How does a helix get a grip on a surface built from loops and pieces of strand and helix, where aromatic and aliphatic side chains lie among charged ones? It has to cover the greasy patches while compensating any polar group that it takes away from water. That was the problem posed by a site on the Plus3 domain of the RNA polymerase-associated protein C651.09c from Schizosaccharomyces pombe.

The target sequence was: SANLYDLNAIRLGRKHVAEYMYHPIFESTVTGCFVRVKIGERDGQGVYRLCQVKGILESRKPYRVDGVLTKVSLECFHGRSKRVFDVNVLSNEPFSDHDFQRWHHQMMEDKLSMPSKNFVQRKLNDLRDMSK

The starting design, a minibinder of 86 residues, was: NEKLKSKLRFRRRHAEQQILLLEEMIRDALEERERLATGEASGSGGNPEERKARNAIDLVEYRAGLKKQKALLPAIRAAEAYLASQ

Predicted structure:
Amino acid sequence: SANLYDLNAIRLGRKHVAEYMYHPIFESTVTGCFVRVKIGERDGQGVYRLCQVKGILESRKPYRVDGVLTKVSLECFHGRSKRVFDVNVLSNEPFSDHDFQRWHHQMMEDKLSMPSKNFVQRKLNDLRDMSK
Amino acid sequence: NEKLKSKLRFRRRHAEQQILLLEEMIRDALEERERLATGEASGSGGNPEERKARNAIDLVEYRAGLKKQKALLPAIRAAEAYLASQ
Repeated sequence: SANLYDLNAIRLGRKHVAEYMYHPIFESTVTGCFVRVKIGERDGQGVYRLCQVKGILESRKPYRVDGVLTKVSLECFHGRSKRVFDVNVLSNEPFSDHDFQRWHHQMMEDKLSMPSKNFVQRKLNDLRDMSK
Repeated sequence: NEKLKSKLRFRRRHAEQQILLLEEMIRDALEERERLATGEASGSGGNPEERKARNAIDLVEYRAGLKKQKALLPAIRAAEAYLASQ
């Protein structure tokens, strides 16, 4: 099963997504990859969740990400919980151990399978191909 | 080479999408300008003077961006045509 290091290797930051979101293979490449999403604040500190991207959706209105207009939104899962996020709420920071443990707990609670190391390798190859 | 062709296709697609989205934003801003002129846009979104000023600035910025993207597209297409002829 994939560990924290494996998921960080296929993590998409806000900057990376913004750079590649119009790449021809963007959707197929990012589907299955992981993101660190800001979902709120507590005591002046951001609250983040590790999520898997399951698809790309179109927002109702255009919005800016680092000066670039887009309608790209990410369909993200944390266990069985689905939420749609714009690119602006993505963190550029790596997953912490806390992020991973919370996600792992949610996967177990929801009786979902962990991604394999082979799956991670396939996504790494996809990310490499998109960066060429 | 194939890498350069792929990068030009990516840049062309980016410019084309920016143009479409900027045109949508200009249409929306022009509709908002009409609503502000008739007083129908009054609401909880701030005072009318600030909204009119923001709308005017937005239109200038969107039109400048659109002009820039439209100027880039022929250069990208010319580069693509050159590579196709190799």

Nothing here was measured; the structures and the outcomes were all computed predictions.

In the starting model, the binder laid its first helix across the site. At one end, its Arg9, Phe10, Arg13, His14 and Gln17 gathered around the target stretch from Tyr20 to Pro24. Further along, its Gln18, Leu21, Leu22, Glu24 and Met25 met target Pro62 and the stretch from Leu69 to Lys71. A script chose the swaps, all in the binder, and each variant was compared with the best design so far, which I will call the reference.

## Variant 1

Glu24Trp/Met25Trp ranked far worse than the starting design. Binder Glu24 had rested on target Pro62 and formed a salt bridge with target Lys71, while binder Met25 covered target Pro62 and Leu69. With the two tryptophans, the binder could not be placed reliably. Lost charge pairing and added bulk were both plausible causes.

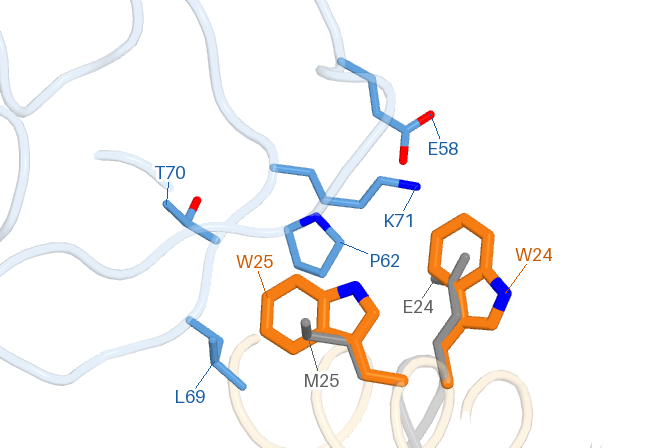
Glu24Trp/Met25Trp near target Pro62, Leu69 and Lys71, with the old binder laid onto the new pose; old side chains are gray, new ones orange and target residues blue. Throughout, dashed lines are the polar contacts of just the one model drawn; the text goes by what most predictions agree on, which may be fewer bonds.

## Variant 2

Gln17Gly/Leu21His underperformed badly in silico. In the reference, binder Gln17 leaned on target Tyr22, and binder Leu21 sat among target Pro62, Leu69, Thr70 and Lys71. The variant removed one side chain and made the other more polar, but it gave no trustworthy pose from which to apportion the blame.

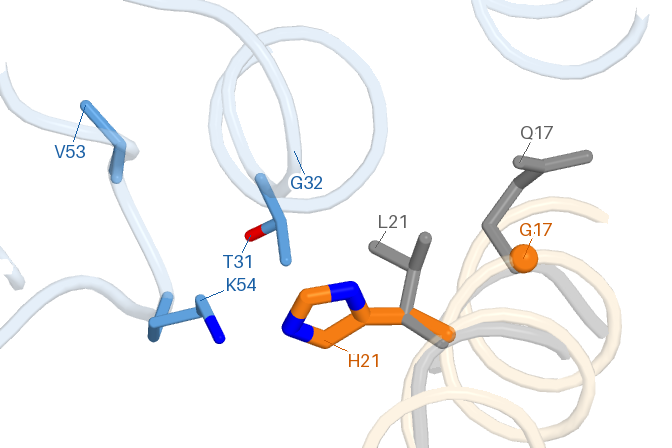
Gln17Gly/Leu21His with target Thr31, Gly32, Val53 and Lys54, the old binder overlaid on the new pose.

## Variant 3

The calculation strongly disfavored Arg9Phe/Met25Tyr. These swaps put rings at opposite ends of the interface, where binder Arg9 had lain against target Pro24 and binder Met25 against target Pro62 and Leu69. The binding mode became uncertain. Perhaps rigid rings could not follow the surface as the flexible chains had.

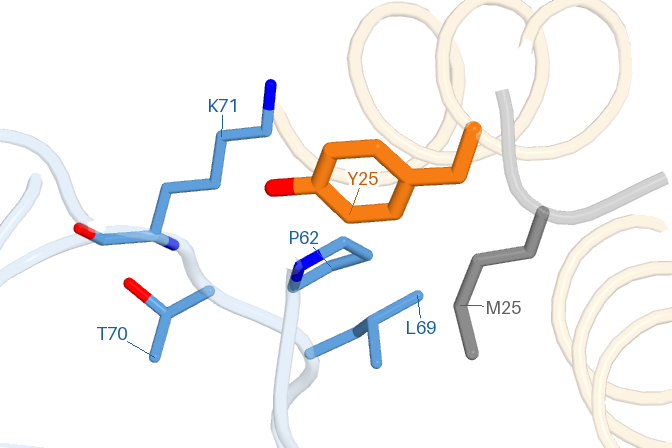
Met25Tyr beside target Pro62, Leu69, Thr70 and Lys71.

## Variant 4

With Arg9Met/Leu21Tyr, the modelled interaction got much weaker, and no dependable pose emerged. Tyrosine may have been too long for the space that binder Leu21 filled between target Pro62 and Leu69. However, the binder also lost its arginine beside target Pro24, so the two effects could not be separated.

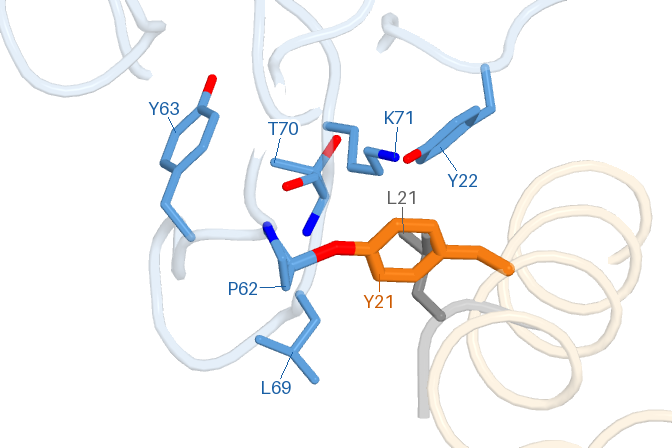
Leu21Tyr among target Tyr22, Pro62, Tyr63, Leu69 and Lys71.

## Variant 5

Gln17His/Leu20Lys ranked about level with the reference and was not kept. The new histidine lay against target Tyr22 as the glutamine had, and binder position 20 made no lasting contact with either side chain. Elsewhere, binder Phe10 let go of target Tyr20, and binder His14 of target Tyr22, at no apparent net cost.

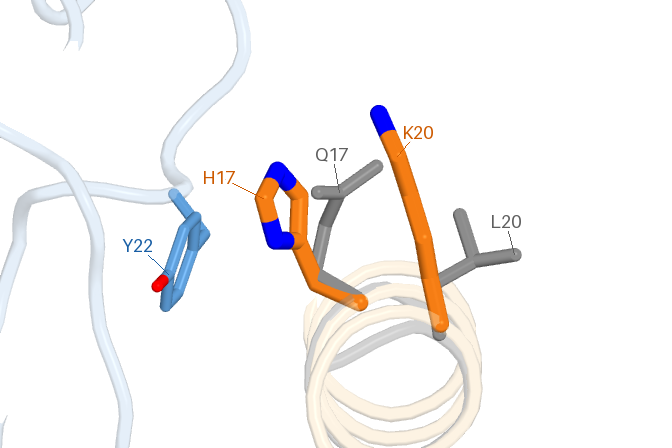
Gln17His/Leu20Lys shown with target Tyr22.

## Variant 6

His14Trp/Leu22Thr left the modelled interaction essentially unchanged, and the reference stood. At binder position 14, tryptophan traded target Tyr22 for target Glu19 and Val68, while binder Lys3 picked up target Lys132. The small threonine only grazed target Leu69, which the leucine had packed against. Gains and losses may have cancelled.

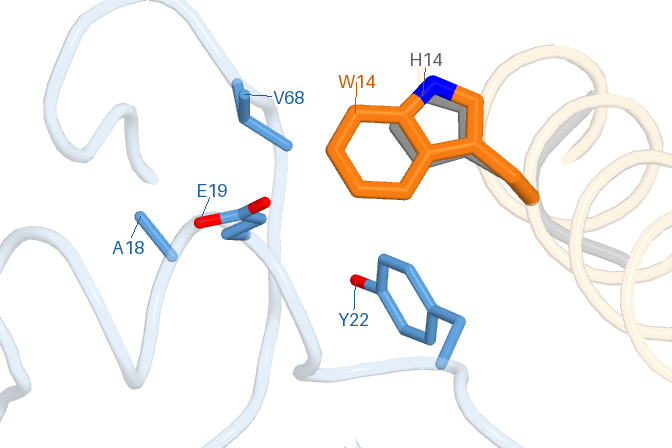
His14Trp near target Ala18, Glu19, Tyr22 and Val68.

## Variant 7

Gln18Ile/Tyr62Asp was inferior by the score. Binder Gln18 had both packed against target Leu69 and hydrogen-bonded to its backbone, whereas binder Tyr62, on the second helix, had only brushed target Arg64. An isoleucine side chain cannot make that hydrogen bond, which suggested a cause, although the new pose was too uncertain to confirm it.

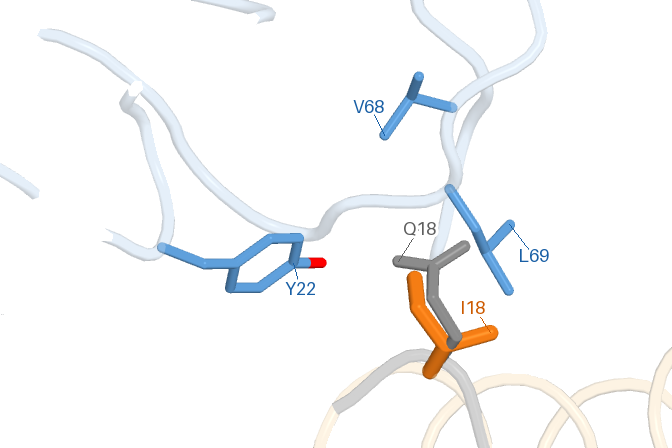
Gln18Ile beside target Tyr22, Val68 and Leu69.

## Variant 8

Leu21Asp/Arg35Ala ranked far below the reference, with no reliable placement on the target. Binder Arg35 had made no persistent contact, so suspicion fell mainly on position 21. A carboxylate is costly to strip of water, and it would be a poor substitute for leucine against target Pro62 and Leu69.

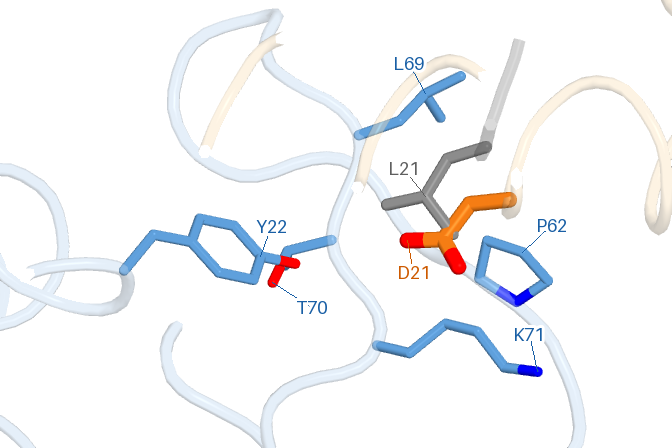
Leu21Asp among target Tyr22, Pro62, Leu69, Thr70 and Lys71.

## Variant 9

Glu24Trp/Met25Tyr was heavily disfavored by the calculation. As in the first variant, the binder gave up the acid that paired with target Lys71 and put two rings where slimmer chains had covered target Pro62. The pose was again doubtful, so using tyrosine in place of tryptophan at binder position 25 offered no rescue.

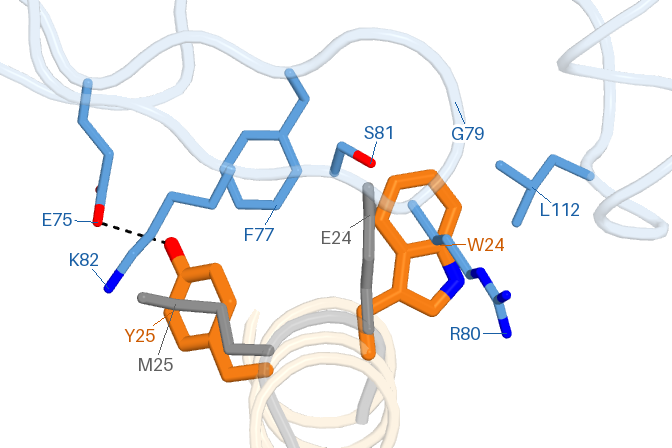
Glu24Trp/Met25Tyr with target Glu75, Phe77, Arg80 and Lys82, the old binder overlaid on the new pose.

## Variant 10

Phe10Ile/Gln18Ile underperformed in silico. Binder Phe10 had spanned target Tyr20, Tyr22 and His23, a reach that the shorter, branched isoleucine might lack. The binder also gave up the amide that bonded to the backbone of target Leu69. Without a credible pose, either loss could have been responsible.

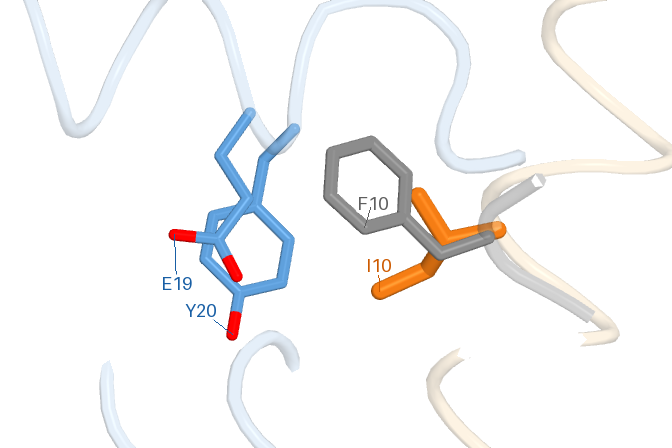
Phe10Ile near target Glu19 and Tyr20, the old binder superimposed on the new pose.

## Variant 11

The calculation had no real preference between Ser6Ala/His14Lys and the reference, which stayed in place. Neither serine nor alanine at binder position 6 held on to the target. The lysine kept the contact with target Tyr22 and extended to target Val68, and binder Gln18 gained a hydrogen bond to that same tyrosine. Extra contacts did not guarantee a better rank.

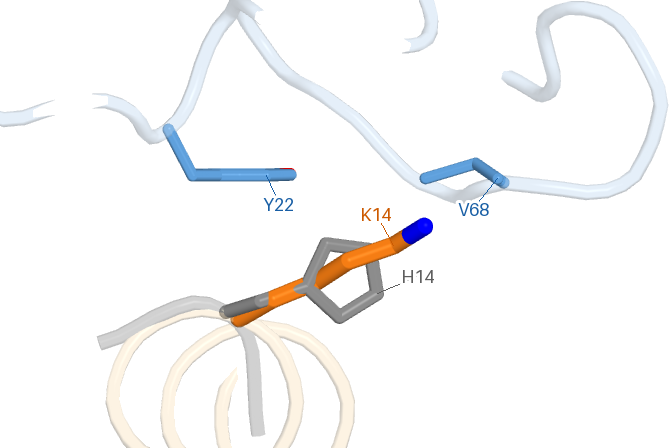
His14Lys beside target Tyr22 and Val68.

## Variant 12

Lys7Tyr/Gln18Ile made the modelled interaction far weaker and left the pose unresolved. Binder Lys7 had no regular partner on the target. Gln18Ile had now fared poorly with three different companions, which strengthened the inference that the glutamine's bond to the backbone of target Leu69 mattered.

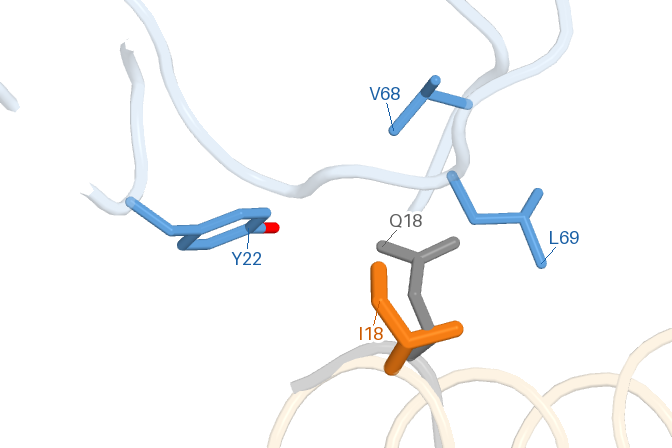
Gln18Ile with target Tyr22, Val68 and Leu69.

## Variant 13

Leu21His/Ala75Lys came out about even by the score and was not carried forward. Histidine reached the same target residues as leucine, namely Pro62, Leu69, Thr70 and Lys71, although binder Met25 slipped off Leu69. Binder position 75, on the second helix, remained out of steady contact. Evidently position 21 could accept a compact polar ring, so Leu21His alone seemed insufficient to explain variant 2.

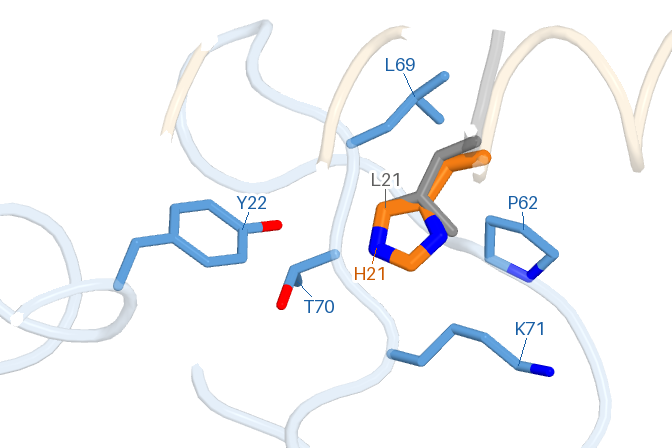
Leu21His among target Tyr22, Pro62, Leu69, Thr70 and Lys71.

## Variant 14

Phe10Met/Leu22Tyr outperformed the starting design in silico and became the new reference. The methionine kept target Tyr20 and His23 but dropped the contact with target Tyr22. The binder's own new Tyr22 lay on target Leu69, as the leucine had, and binder Ser6 gained a hydrogen bond to the backbone of target Lys132. A flexible methionine may have let the helix settle better, or the tyrosine may have offered a broader face; the pair shared the credit.

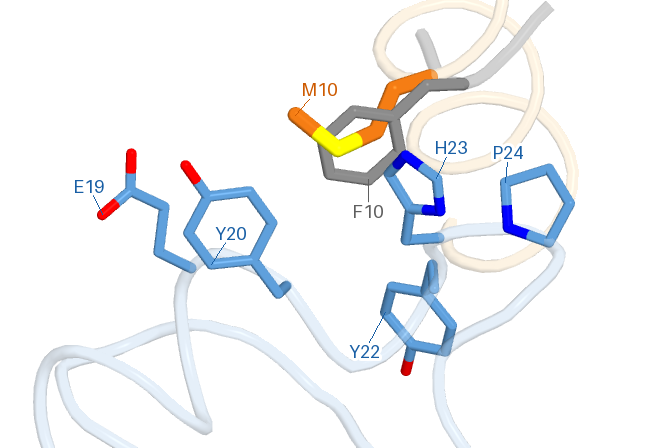
Phe10Met near target Glu19, Tyr20, Tyr22, His23 and Pro24.

## Variant 15

Glu24Trp/Tyr62Asp ranked far worse than this new reference. Tryptophan still touched target Pro62, but the salt bridge to target Lys71 was gone, and the aspartate only skimmed target Arg64. Binder Ser6 lost its bond to target Lys132, while binder Gln18 gained one to target Tyr22. The result suggested that packing at binder position 24 could not replace charge pairing, though the aspartate may also have hurt.

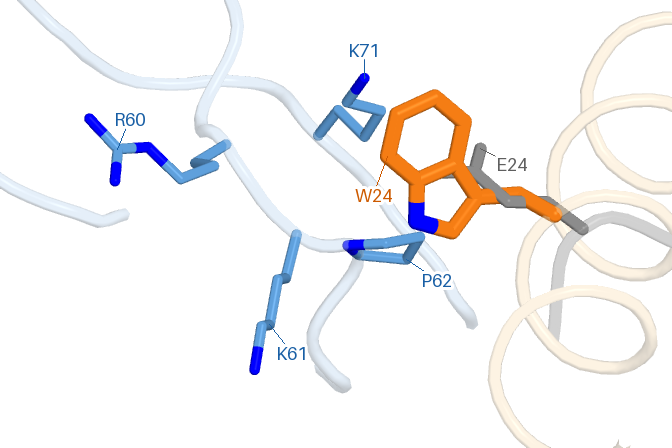
Glu24Trp beside target Arg60, Lys61, Pro62 and Lys71.

## Variant 16

Arg13Tyr/Met25Tyr was far inferior by the score, and its placement was unreliable. Binder Arg13 had hydrogen-bonded to the backbone of target Tyr22 while lying along target Pro24, a double role that tyrosine would struggle to copy. Once again, a ring also replaced the binder methionine that covered target Pro62 and Leu69.

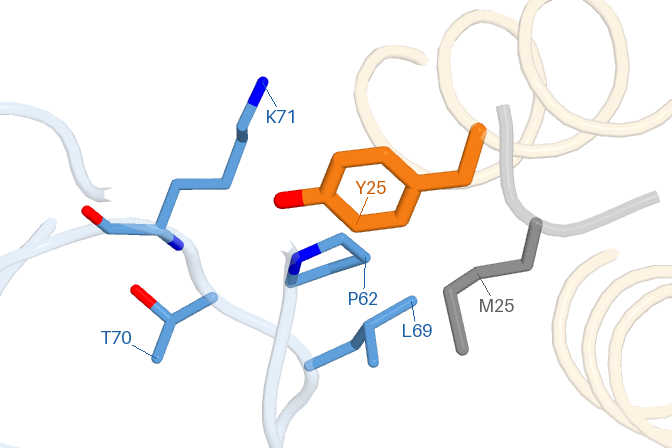
Met25Tyr with target Pro62, Leu69, Thr70 and Lys71.

## Variant 17

With Lys3Arg/His14Lys, the modelled interaction got stronger, and both swaps joined the reference. The arginine made a glancing contact with target Lys132, where the lysine had held nothing steadily. Binder Lys14 touched target Tyr22 and Val68, as His14 did by this stage. Meanwhile, target Tyr22 gained packing from binder Met10 and a hydrogen bond from binder Gln18. His14Lys had been part of an even result in variant 11, so the benefit may have depended on its partner or on the changed background.

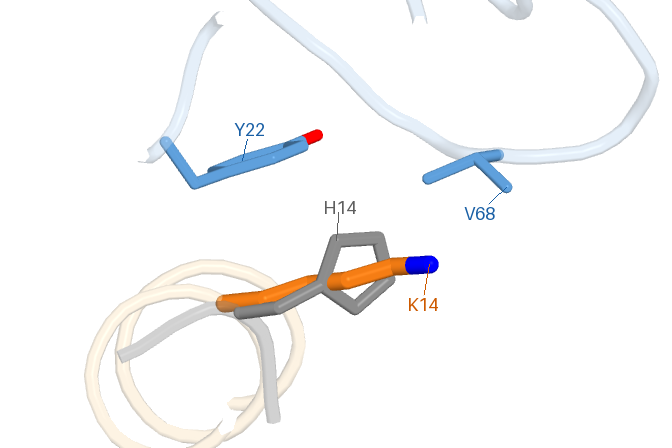
His14Lys with target Tyr22 and Val68.

## Variant 18

Met10Phe/Glu16Gln was disfavored by the calculation. The restored phenylalanine met target Tyr20, Tyr22 and His23, just as methionine had, and binder position 16 had no stable contact before or after. The contacts therefore did not explain the decline. It was consistent with a preference for methionine, but removing the glutamate's charge could also have mattered.

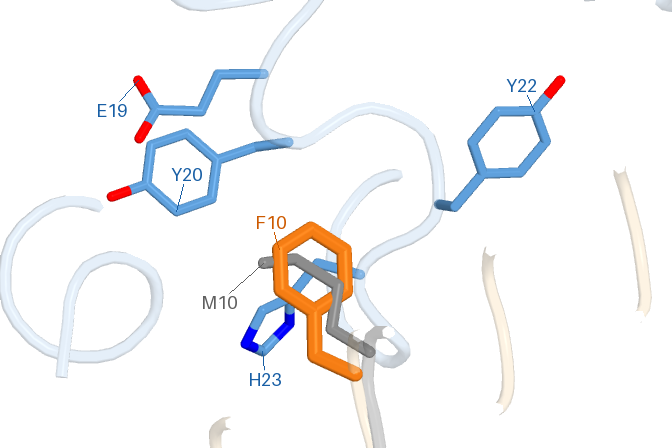
Met10Phe near target Glu19, Tyr20, Tyr22 and His23.

## Variant 19

Gln17Gly/Gly65Glu ranked better and replaced the reference. Glycine kept only a trace of the glutamine's contact with target Tyr22, and binder position 65, on the second helix, engaged the target in neither form. Binder Ser6 gained a hydrogen bond to target His23, but the contacts at the swapped positions offered no explanation. Glutamate generally suits a helix better than glycine and may have steadied the second helix. Gln17Gly had also appeared in variant 2, with a different partner and background and a very different result.

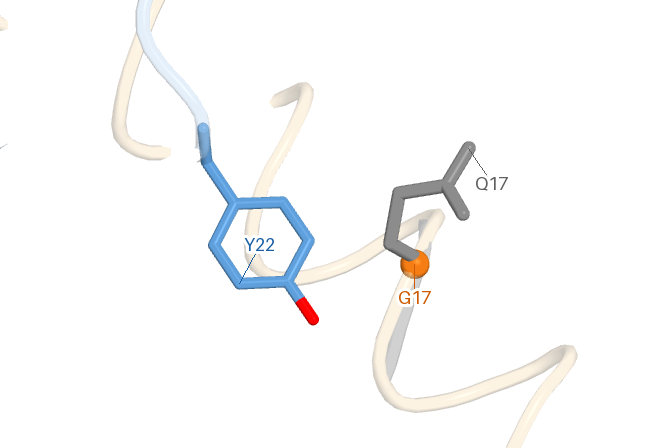
Gln17Gly beside target Tyr22.

## The resulting design

That last variant was the best overall and ranked far better than the start. It carried Lys3Arg/Phe10Met/His14Lys/Gln17Gly/Leu22Tyr/Gly65Glu, and its interface was predicted with confidence.

Its sequence was: NERLKSKLRMRRRKAEGQILLYEEMIRDALEERERLATGEASGSGGNPEERKARNAIDLVEYRAELKKQKALLPAIRAAEAYLASQ

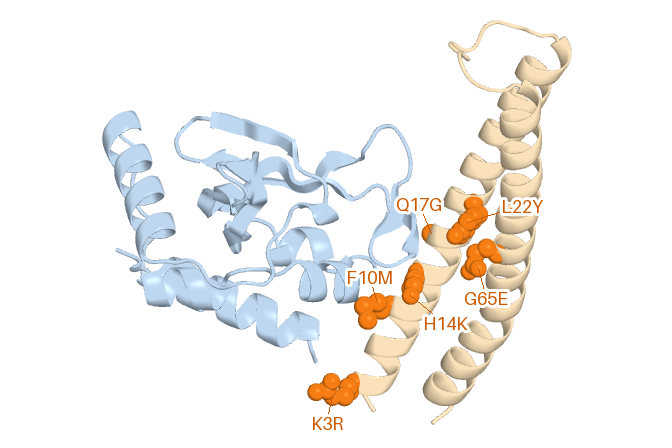
The whole final complex, with the target in pale blue, the binder in pale orange and the side chains that differ from the start as orange spheres.

So what did this target want from a binder? The predictions favored one helix bridging two patches. Around target Tyr20 to Pro24, they favored long, flexible binder side chains: methionine at 10 against the aromatic residues, arginines at 9 and 13 along the proline, with Arg13 also bonding to the target backbone, and lysine at 14 against target Tyr22 and Val68. Nearby in the final model, binder Arg3 bonded to the backbone of target Ser131, and binder Ser6 to target His23 and the backbone of target Lys132. Binder positions 14 and 17 accepted several chemistries, and 17 could do without a side chain in the final setting.

At the second patch, the predictions favored keeping most of the original binder residues: Gln18 for its hydrogen bond to the backbone of target Leu69, a compact uncharged residue such as Leu21 and a pliable Met25 against target Pro62 and Leu69, and Glu24 for its salt bridge to target Lys71. There was room for a ring at binder position 22, where the final tyrosine covered target Leu69 and hydrogen-bonded to target Arg64.

Because the swaps came in pairs, each preference remained an inference. With that caution, the predictions favored avoiding large aromatic residues at binder positions 24 and 25, aspartate or tyrosine at 21, and side chains at 13 and 18 that give up the hydrogen bonds to the target's backbone.